Biochemist: What is the target, and where is the site?

Structural biologist: A DUF2958 domain-containing protein from Microbacterium. The site is mostly loops, with a few strand residues, and mixes aromatic and charged side chains.

Biochemist: The target sequence is: MDHPLRTHRLIPADIELPALGSTEEVPAPDKVIHLRFFSTSGSAYWLLAEYDPETGLAFGFAEVVPGCGEWGCFSVAELSDLFVRRPFPVWIERDFFVTPKPFRCVTR

The starting nanobody, numbered sequentially rather than by an antibody scheme, is: QVQLQESGGGLVQAGGSLRLSCAVSGITVSIASMYWYRQAPGKQRELVAIIYPGDITNYADSAKGRFTISRDNTKNTVYLQMDNLKPEDTAVYYCNAIIDDVQYWGQGTQVTVSS

Modelled complex:
Amino acid sequence: MDHPLRTHRLIPADIELPALGSTEEVPAPDKVIHLRFFSTSGSAYWLLAEYDPETGLAFGFAEVVPGCGEWGCFSVAELSDLFVRRPFPVWIERDFFVTPKPFRCVTR
Amino acid sequence: QVQLQESGGGLVQAGGSLRLSCAVSGITVSIASMYWYRQAPGKQRELVAIIYPGDITNYADSAKGRFTISRDNTKNTVYLQMDNLKPEDTAVYYCNAIIDDVQYWGQGTQVTVSS
Repeated sequence: MDHPLRTHRLIPADIELPALGSTEEVPAPDKVIHLRFFSTSGSAYWLLAEYDPETGLAFGFAEVVPGCGEWGCFSVAELSDLFVRRPFPVWIERDFFVTPKPFRCVTR
Repeated sequence: QVQLQESGGGLVQAGGSLRLSCAVSGITVSIASMYWYRQAPGKQRELVAIIYPGDITNYADSAKGRFTISRDNTKNTVYLQMDNLKPEDTAVYYCNAIIDDVQYWGQGTQVTVSS
């Protein structure tokens, strides 16, 4: 654990997640969201539907700019390494209140 | 070594208030995420509140507006202020931290809300 302000993993140990591409035939509103990440400052968030542990890539829904959310790939490895010290610490956290549910049911 | 010790539980009438305390040793609460869970008889343990570093907080829907998690860095202690208590809040309340993927738990404090 090298992160100065996060003592837990963004991807929990022992979690089973769908592989990249495995939900291609599932309509976006019905894709199951398994994890949510958020920036500790501002409103950015990432919803994870699929994950590849070998590459650290995920497929899901990300809304970095309000109102500009889109489906696509994002790197959990890059999110895990994000840390901005100035003017105050900013990093990416895992939302512990998220349980697996369809995208249409996720409170964003 | 990490140790968590809850206190402040007890019997209270519906509508009343309690403040739970979690005294922490072995880690600095200002740089760790700290959690309160509860477990009612016959039910699964559920997350009630979390405080992240920088005083970022979140709550279960059942606790929003009634419970407040906070910490005192000088005492290395985490609190759960519980207001407008309901009989459904009756449970053993546990303090929790995750350090290097290891979960640390206190022994719990009983909260009983009579109608």

Structural biologist: Every structure and outcome here is computed, not measured. Each round is compared with the baseline, the best design so far.

Biochemist: Threonine in place of the binder's Ile56 and histidine in place of Ile98: good idea or bad?

Structural biologist: Bad; predicted binding drops. Ile56 rests against target Thr40, and Ile98 against target His8 and Phe96. More polar replacements may weaken that packing, but the variant cannot be placed reliably.

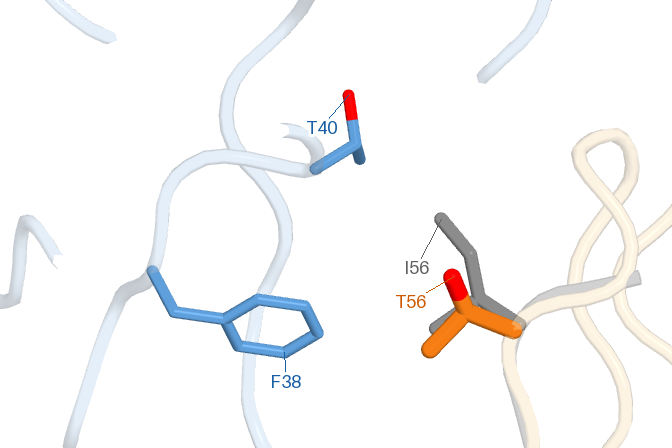
Threonine in place of Ile56 near target Phe38 and Thr40, overlaid on the baseline pose, with the old side chain gray, the new orange and the target blue. The close-ups each come from a single predicted structure, whose polar contacts are dashed; some don't hold up in repeat predictions, and the text doesn't count them.

Biochemist: How does leucine in place of Tyr52, with phenylalanine in place of Pro53, fare?

Structural biologist: Far worse, by prediction. In the baseline's CDR2, Tyr52 lies against target Phe38 and Glu93 and hydrogen-bonds to Arg94's backbone, while Pro53 meets target Leu5 and Trp91. The variant's position is uncertain, and either substitution could be responsible.

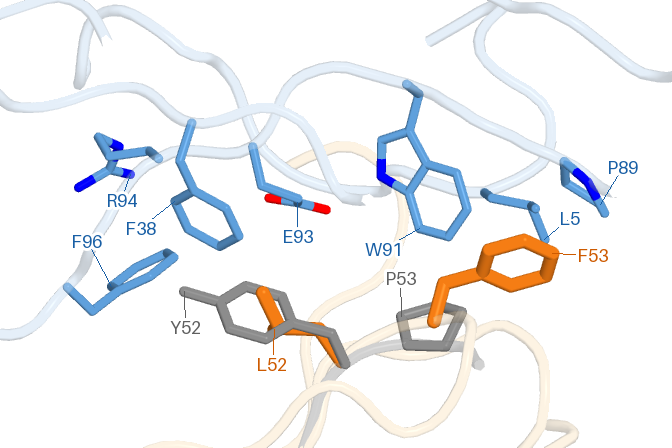
Leucine and phenylalanine in place of Tyr52 and Pro53, overlaid near target Phe38, Trp91 and Glu93.

Biochemist: Would valine in place of Asn58 and tyrosine in place of Asp101 improve things?

Structural biologist: No, a large predicted setback, with no dependable pose. Originally Asn58 touches target Phe97 and Asp101 touches target Arg9. Removing a negative charge beside that arginine may contribute.

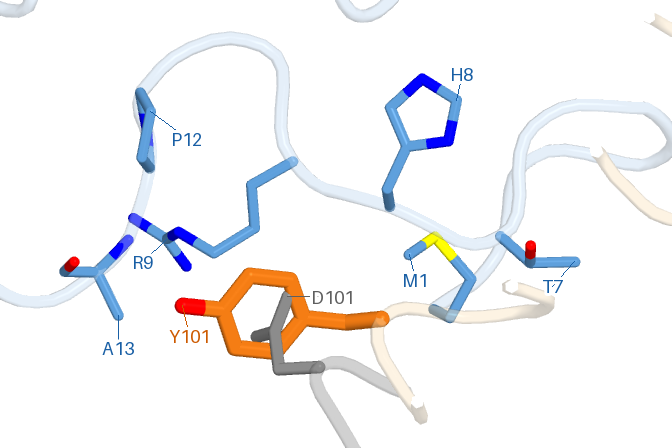
Tyrosine in place of Asp101, overlaid near target His8 and Arg9.

Biochemist: Does leucine in place of Gly54 reduce affinity?

Structural biologist: No, predicted affinity rises sharply. Glycine makes no lasting contact, whereas leucine reaches from CDR2 to target Pro89 and Trp91, probably burying their hydrophobic rings. This becomes the baseline.

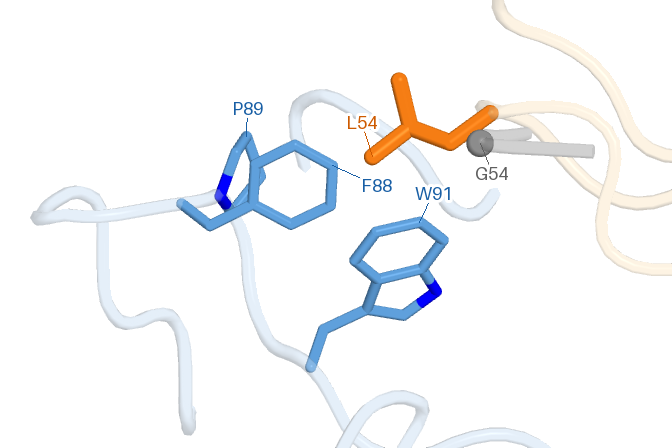
Leucine in place of Gly54, with target Phe88, Pro89 and Trp91.

Biochemist: With tyrosine in place of Ile50 and leucine in place of Ile98, does it bind less well?

Structural biologist: Yes, much less well in the model. Binder position 50 shifts from target Phe96 to Phe97. Leu98 keeps isoleucine's contacts, including a backbone hydrogen bond to target Thr7, but neighboring Ile99 loses its own contact with that threonine.

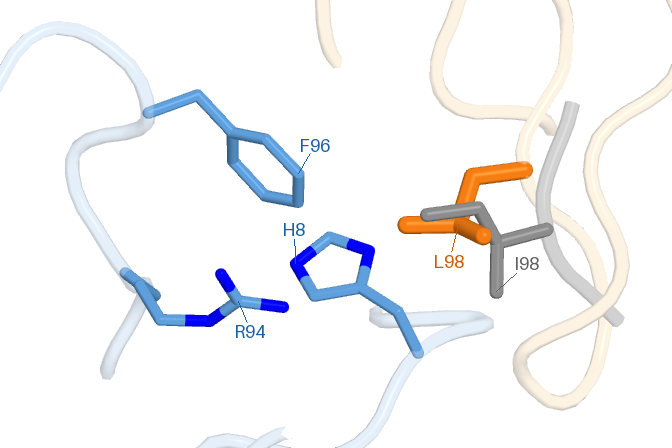
Leucine in place of Ile98, with target His8 and Phe96.

Biochemist: Is tyrosine in place of Ile50 a good idea alone?

Structural biologist: No, predicted binding drops. Tyrosine hydrogen-bonds to target Asp95 and meets Phe97, which apparently doesn't repay leaving Phe96. The loss is milder than last round's, suggesting Leu98 adds a cost there.

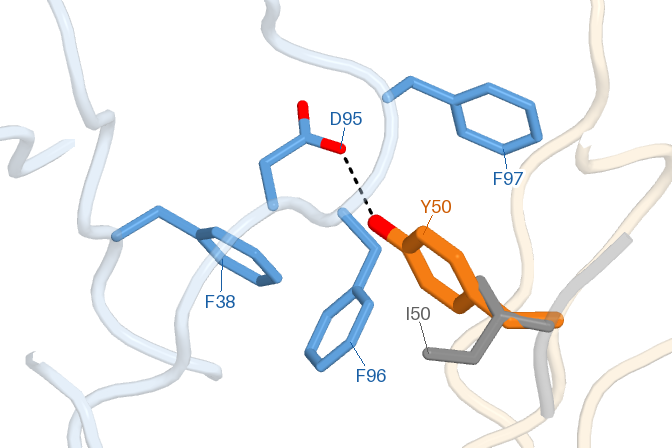
Tyrosine in place of Ile50, with target Asp95, Phe96 and Phe97.

Biochemist: How do leucines in place of both Tyr52 and Pro53 fare?

Structural biologist: Far worse in the prediction, with no trustworthy placement. Leucine offers neither tyrosine's ring and hydroxyl nor proline's rigidity, so the fit against target Phe38, Trp91 and Glu93 plausibly suffers.

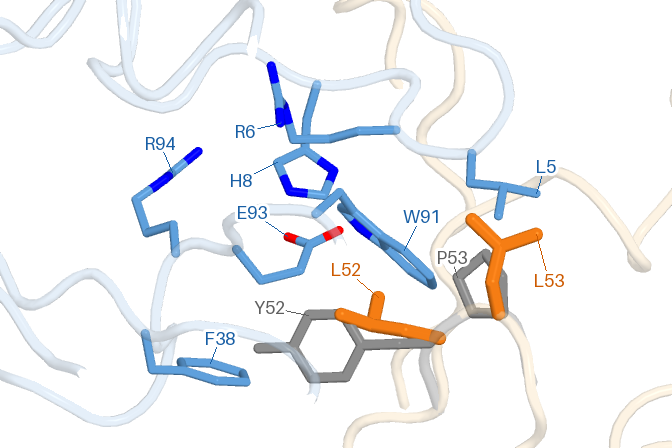
Leucines in place of Tyr52 and Pro53, overlaid near target Phe38, Trp91 and Glu93.

Biochemist: Would methionine in place of Tyr59 be an improvement?

Structural biologist: No, a lateral change by prediction. Either side chain only grazes target Phe97, so little seems at stake. The baseline stays.

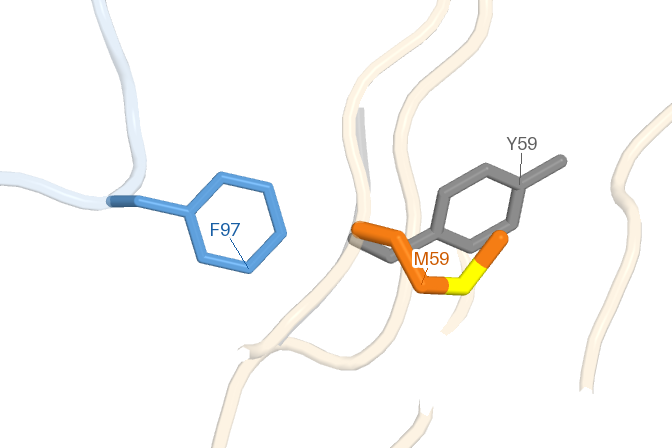
Methionine in place of Tyr59, with target Phe97.

Biochemist: Does tryptophan in place of Ile50 reduce affinity?

Structural biologist: Yes, predicted affinity falls steeply. Isoleucine fits against target Phe96, and tryptophan's double ring may be too bulky there, though no reliable pose confirms it.

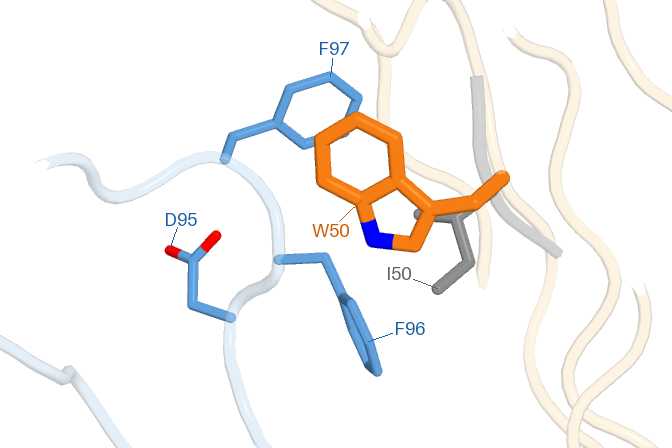
Tryptophan in place of Ile50, overlaid near target Asp95, Phe96 and Phe97.

Biochemist: Take asparagine in place of Ser33, tyrosine in place of Ile50 and leucine in place of Ile98. Does that bind less well?

Structural biologist: No, it is predicted to bind better, and all three carry forward. In CDR1, Ser33 only brushes target His8 and Glu93, whereas Asn33 hydrogen-bonds to Glu93. Tyr50 again engages target Asp95 and Phe97, and Leu98 touches target His8 and Phe96. Elsewhere, Ile56 gains target Phe38 and Ile31 loses target Leu5.

The other two substitutions together fare far worse without Asn33, so it makes the difference in this combination, perhaps because its amide reaches farther than serine's hydroxyl.

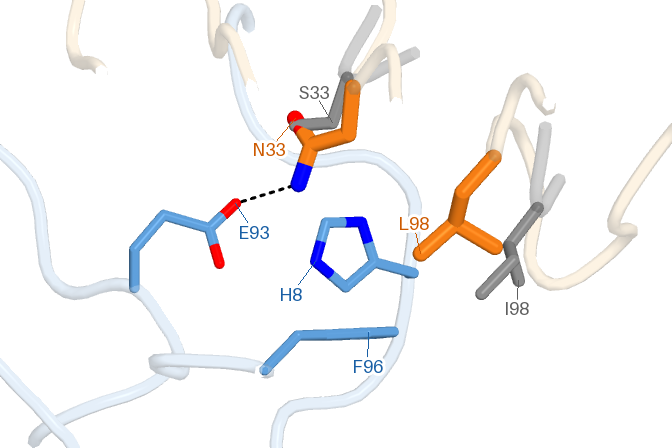
Asparagine and leucine in place of Ser33 and Ile98, with target His8, Glu93 and Phe96.

Biochemist: Arginine in place of Tyr52: good idea or bad?

Structural biologist: Bad; predicted binding drops greatly, and the pose is unresolved. Target Glu93 might seem to invite a positive charge, but tyrosine's fit against it and Phe38 probably matters more.

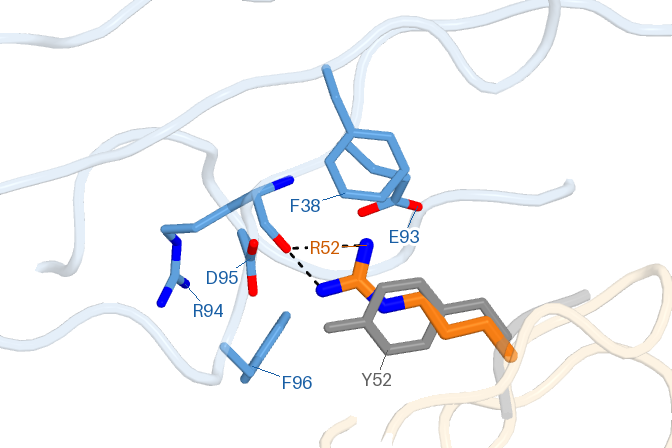
Arginine in place of Tyr52, with target Phe38, Glu93 and Arg94.

Biochemist: How does phenylalanine in place of Tyr52, with leucine in place of Ile99, fare?

Structural biologist: Worse, as modelled. Phe52 still touches target Glu93 but loses Phe38 and, lacking a hydroxyl, the bond to Arg94. Tyr50's bond to target Asp95 also goes. Leu99 retains target Thr7, so I suspect the missing hydroxyl, although it isn't tested alone.

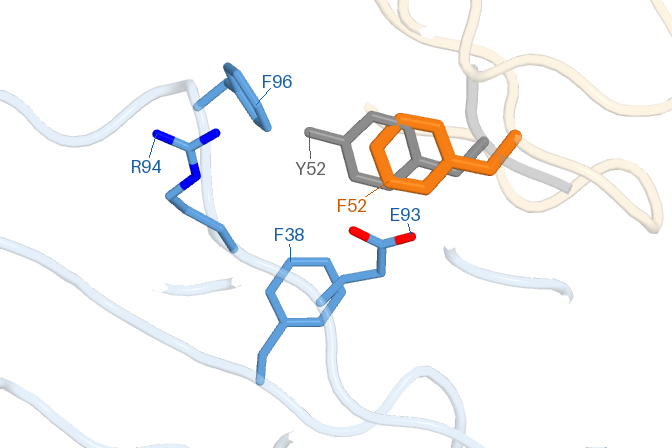
Phenylalanine in place of Tyr52, with target Phe38, Glu93 and Arg94.

Biochemist: Would valine in place of Met34 and methionine in place of Tyr59 improve on the baseline?

Structural biologist: Yes, a predicted improvement, and both are kept. The contacts don't explain it: binder position 34 has no stable partner either way, 59 still skims target Phe97, and Leu98 loses target Phe96.

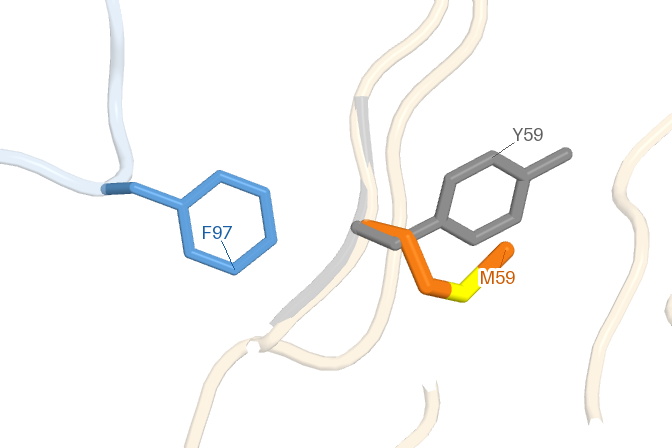
Methionine in place of Tyr59, beside target Phe97.

Biochemist: Does affinity fall with isoleucine in place of Pro53, tyrosine in place of Leu54 and lysine in place of Asp100?

Structural biologist: Yes, computed affinity falls a long way. Pro53 and Leu54 together cover target Leu5, Pro89 and Trp91, while Asp100's backbone bonds to target Thr7. Larger residues may crowd that hydrophobic patch, but no credible pose emerges.

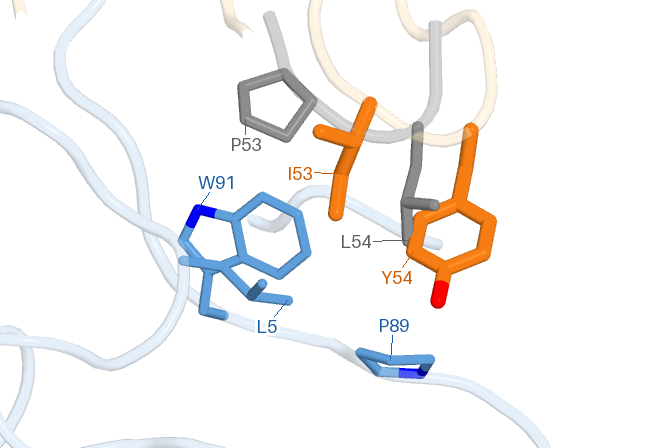
Isoleucine and tyrosine in place of Pro53 and Leu54, with target Leu5, Pro89 and Trp91.

Biochemist: With alanine in place of Tyr50, methionine in place of Leu54 and isoleucine in place of Asn58, does it bind less well?

Structural biologist: Yes, less well by prediction. Ala50 loses target Asp95 and scarcely reaches Phe97, Met54 keeps only target Trp91, and Tyr52's bond to target Arg94 disappears. Gains such as Ile58 reaching target Phe38 apparently don't compensate.

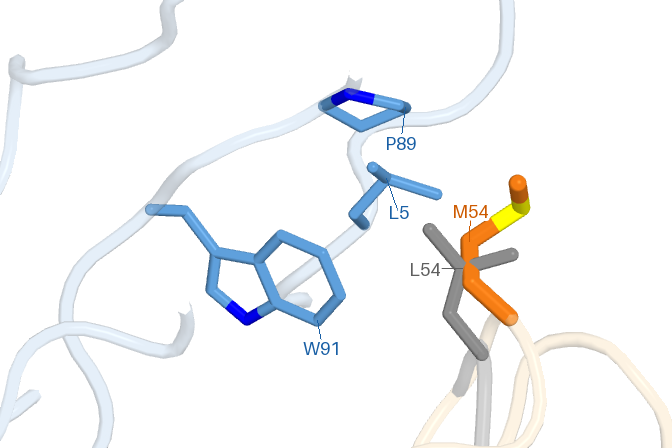
Methionine in place of Leu54, with target Leu5, Pro89 and Trp91.

Biochemist: Valine in place of Ile31, glutamate in place of Asn33 and asparagine in place of Asp100: good idea or bad?

Structural biologist: Bad; expected binding plunges, leaving no convincing pose. In the baseline, Ile31 has no persistent contact and Asp100 bonds through its backbone. Asn33 bonds to target Glu93, which glutamate could repel, though this round doesn't isolate that.

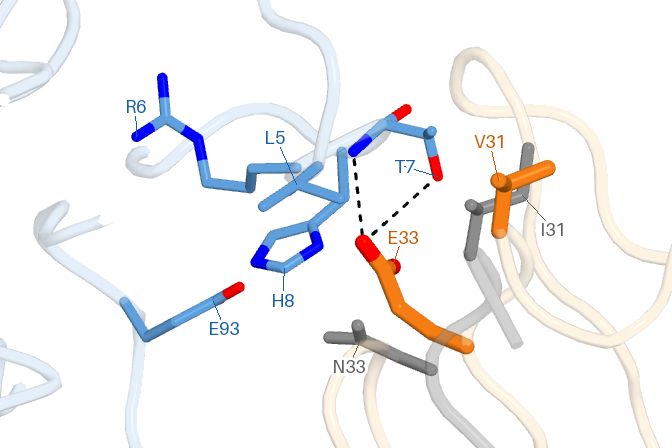
Valine and glutamate in place of Ile31 and Asn33, with target Leu5, His8 and Glu93.

Biochemist: Would methionine in place of Tyr50, isoleucine in place of Leu54 and threonine in place of Ile99 help?

Structural biologist: No, a large predicted setback. Ile99 only grazes target Thr7, but methionine cannot reproduce Tyr50's bond to target Asp95, and isoleucine's earlier branch may fit target Pro89 and Trp91 poorly. Without a reliable pose, that remains inference.

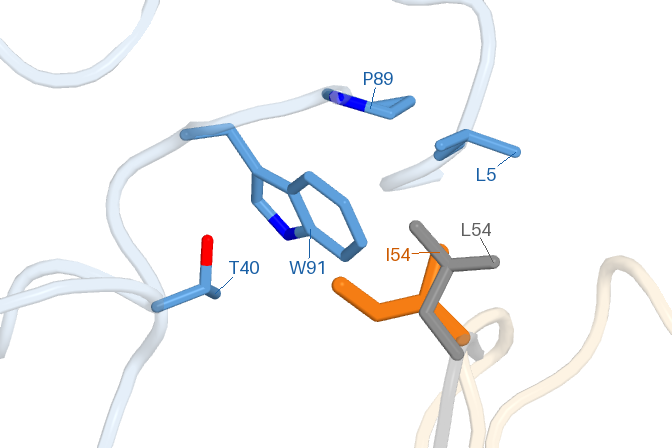
Isoleucine in place of Leu54, with target Leu5, Pro89 and Trp91.

Biochemist: Which design comes out best?

Structural biologist: The one carrying Asn33, Val34, Tyr50, Leu54, Met59 and Leu98, predicted to bind far better than the start, with a confidently modelled interface: QVQLQESGGGLVQAGGSLRLSCAVSGITVSIANVYWYRQAPGKQRELVAYIYPLDITNMADSAKGRFTISRDNTKNTVYLQMDNLKPEDTAVYYCNALIDDVQYWGQGTQVTVSS

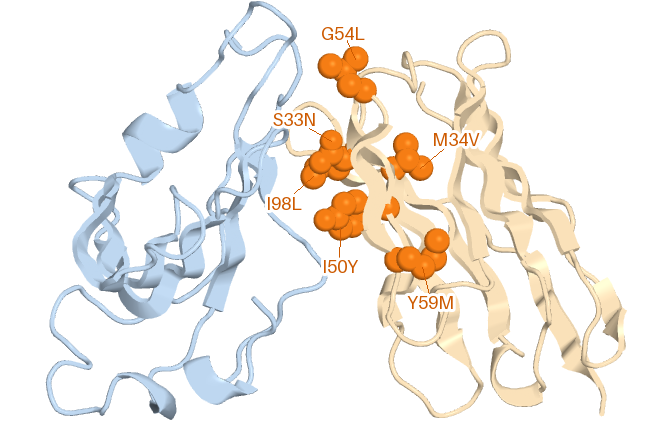
The final complex, with the target pale blue, the binder pale orange and side chains differing from the start as orange spheres.

Biochemist: So what does this target want from a binder?

Structural biologist: The predictions favor an interface centered on CDR2: leucine at 54 and proline at 53 over the target's Leu5, Pro89 and Trp91 patch, and tyrosine at 52, offering a ring to target Phe38 and a hydroxyl to Arg94's backbone. They favor neutral hydrogen-bond donors facing target Glu93 and Asp95, namely Asn33 and Tyr50, though that tyrosine features in a gain only alongside Asn33.

Around these, binder Tyr35, Leu47, Asn58 and Ala60 cover target Phe96 and Phe97, while CDR3 holds target Thr7 to Arg9, with Asp101 forming a salt bridge to the arginine. The predictions argue against replacing Tyr52 or putting tryptophan at 50. More tentatively, since these substitutions come only in combinations, they disfavor replacing Pro53, Leu54 or Asp101, or placing an acid at 33.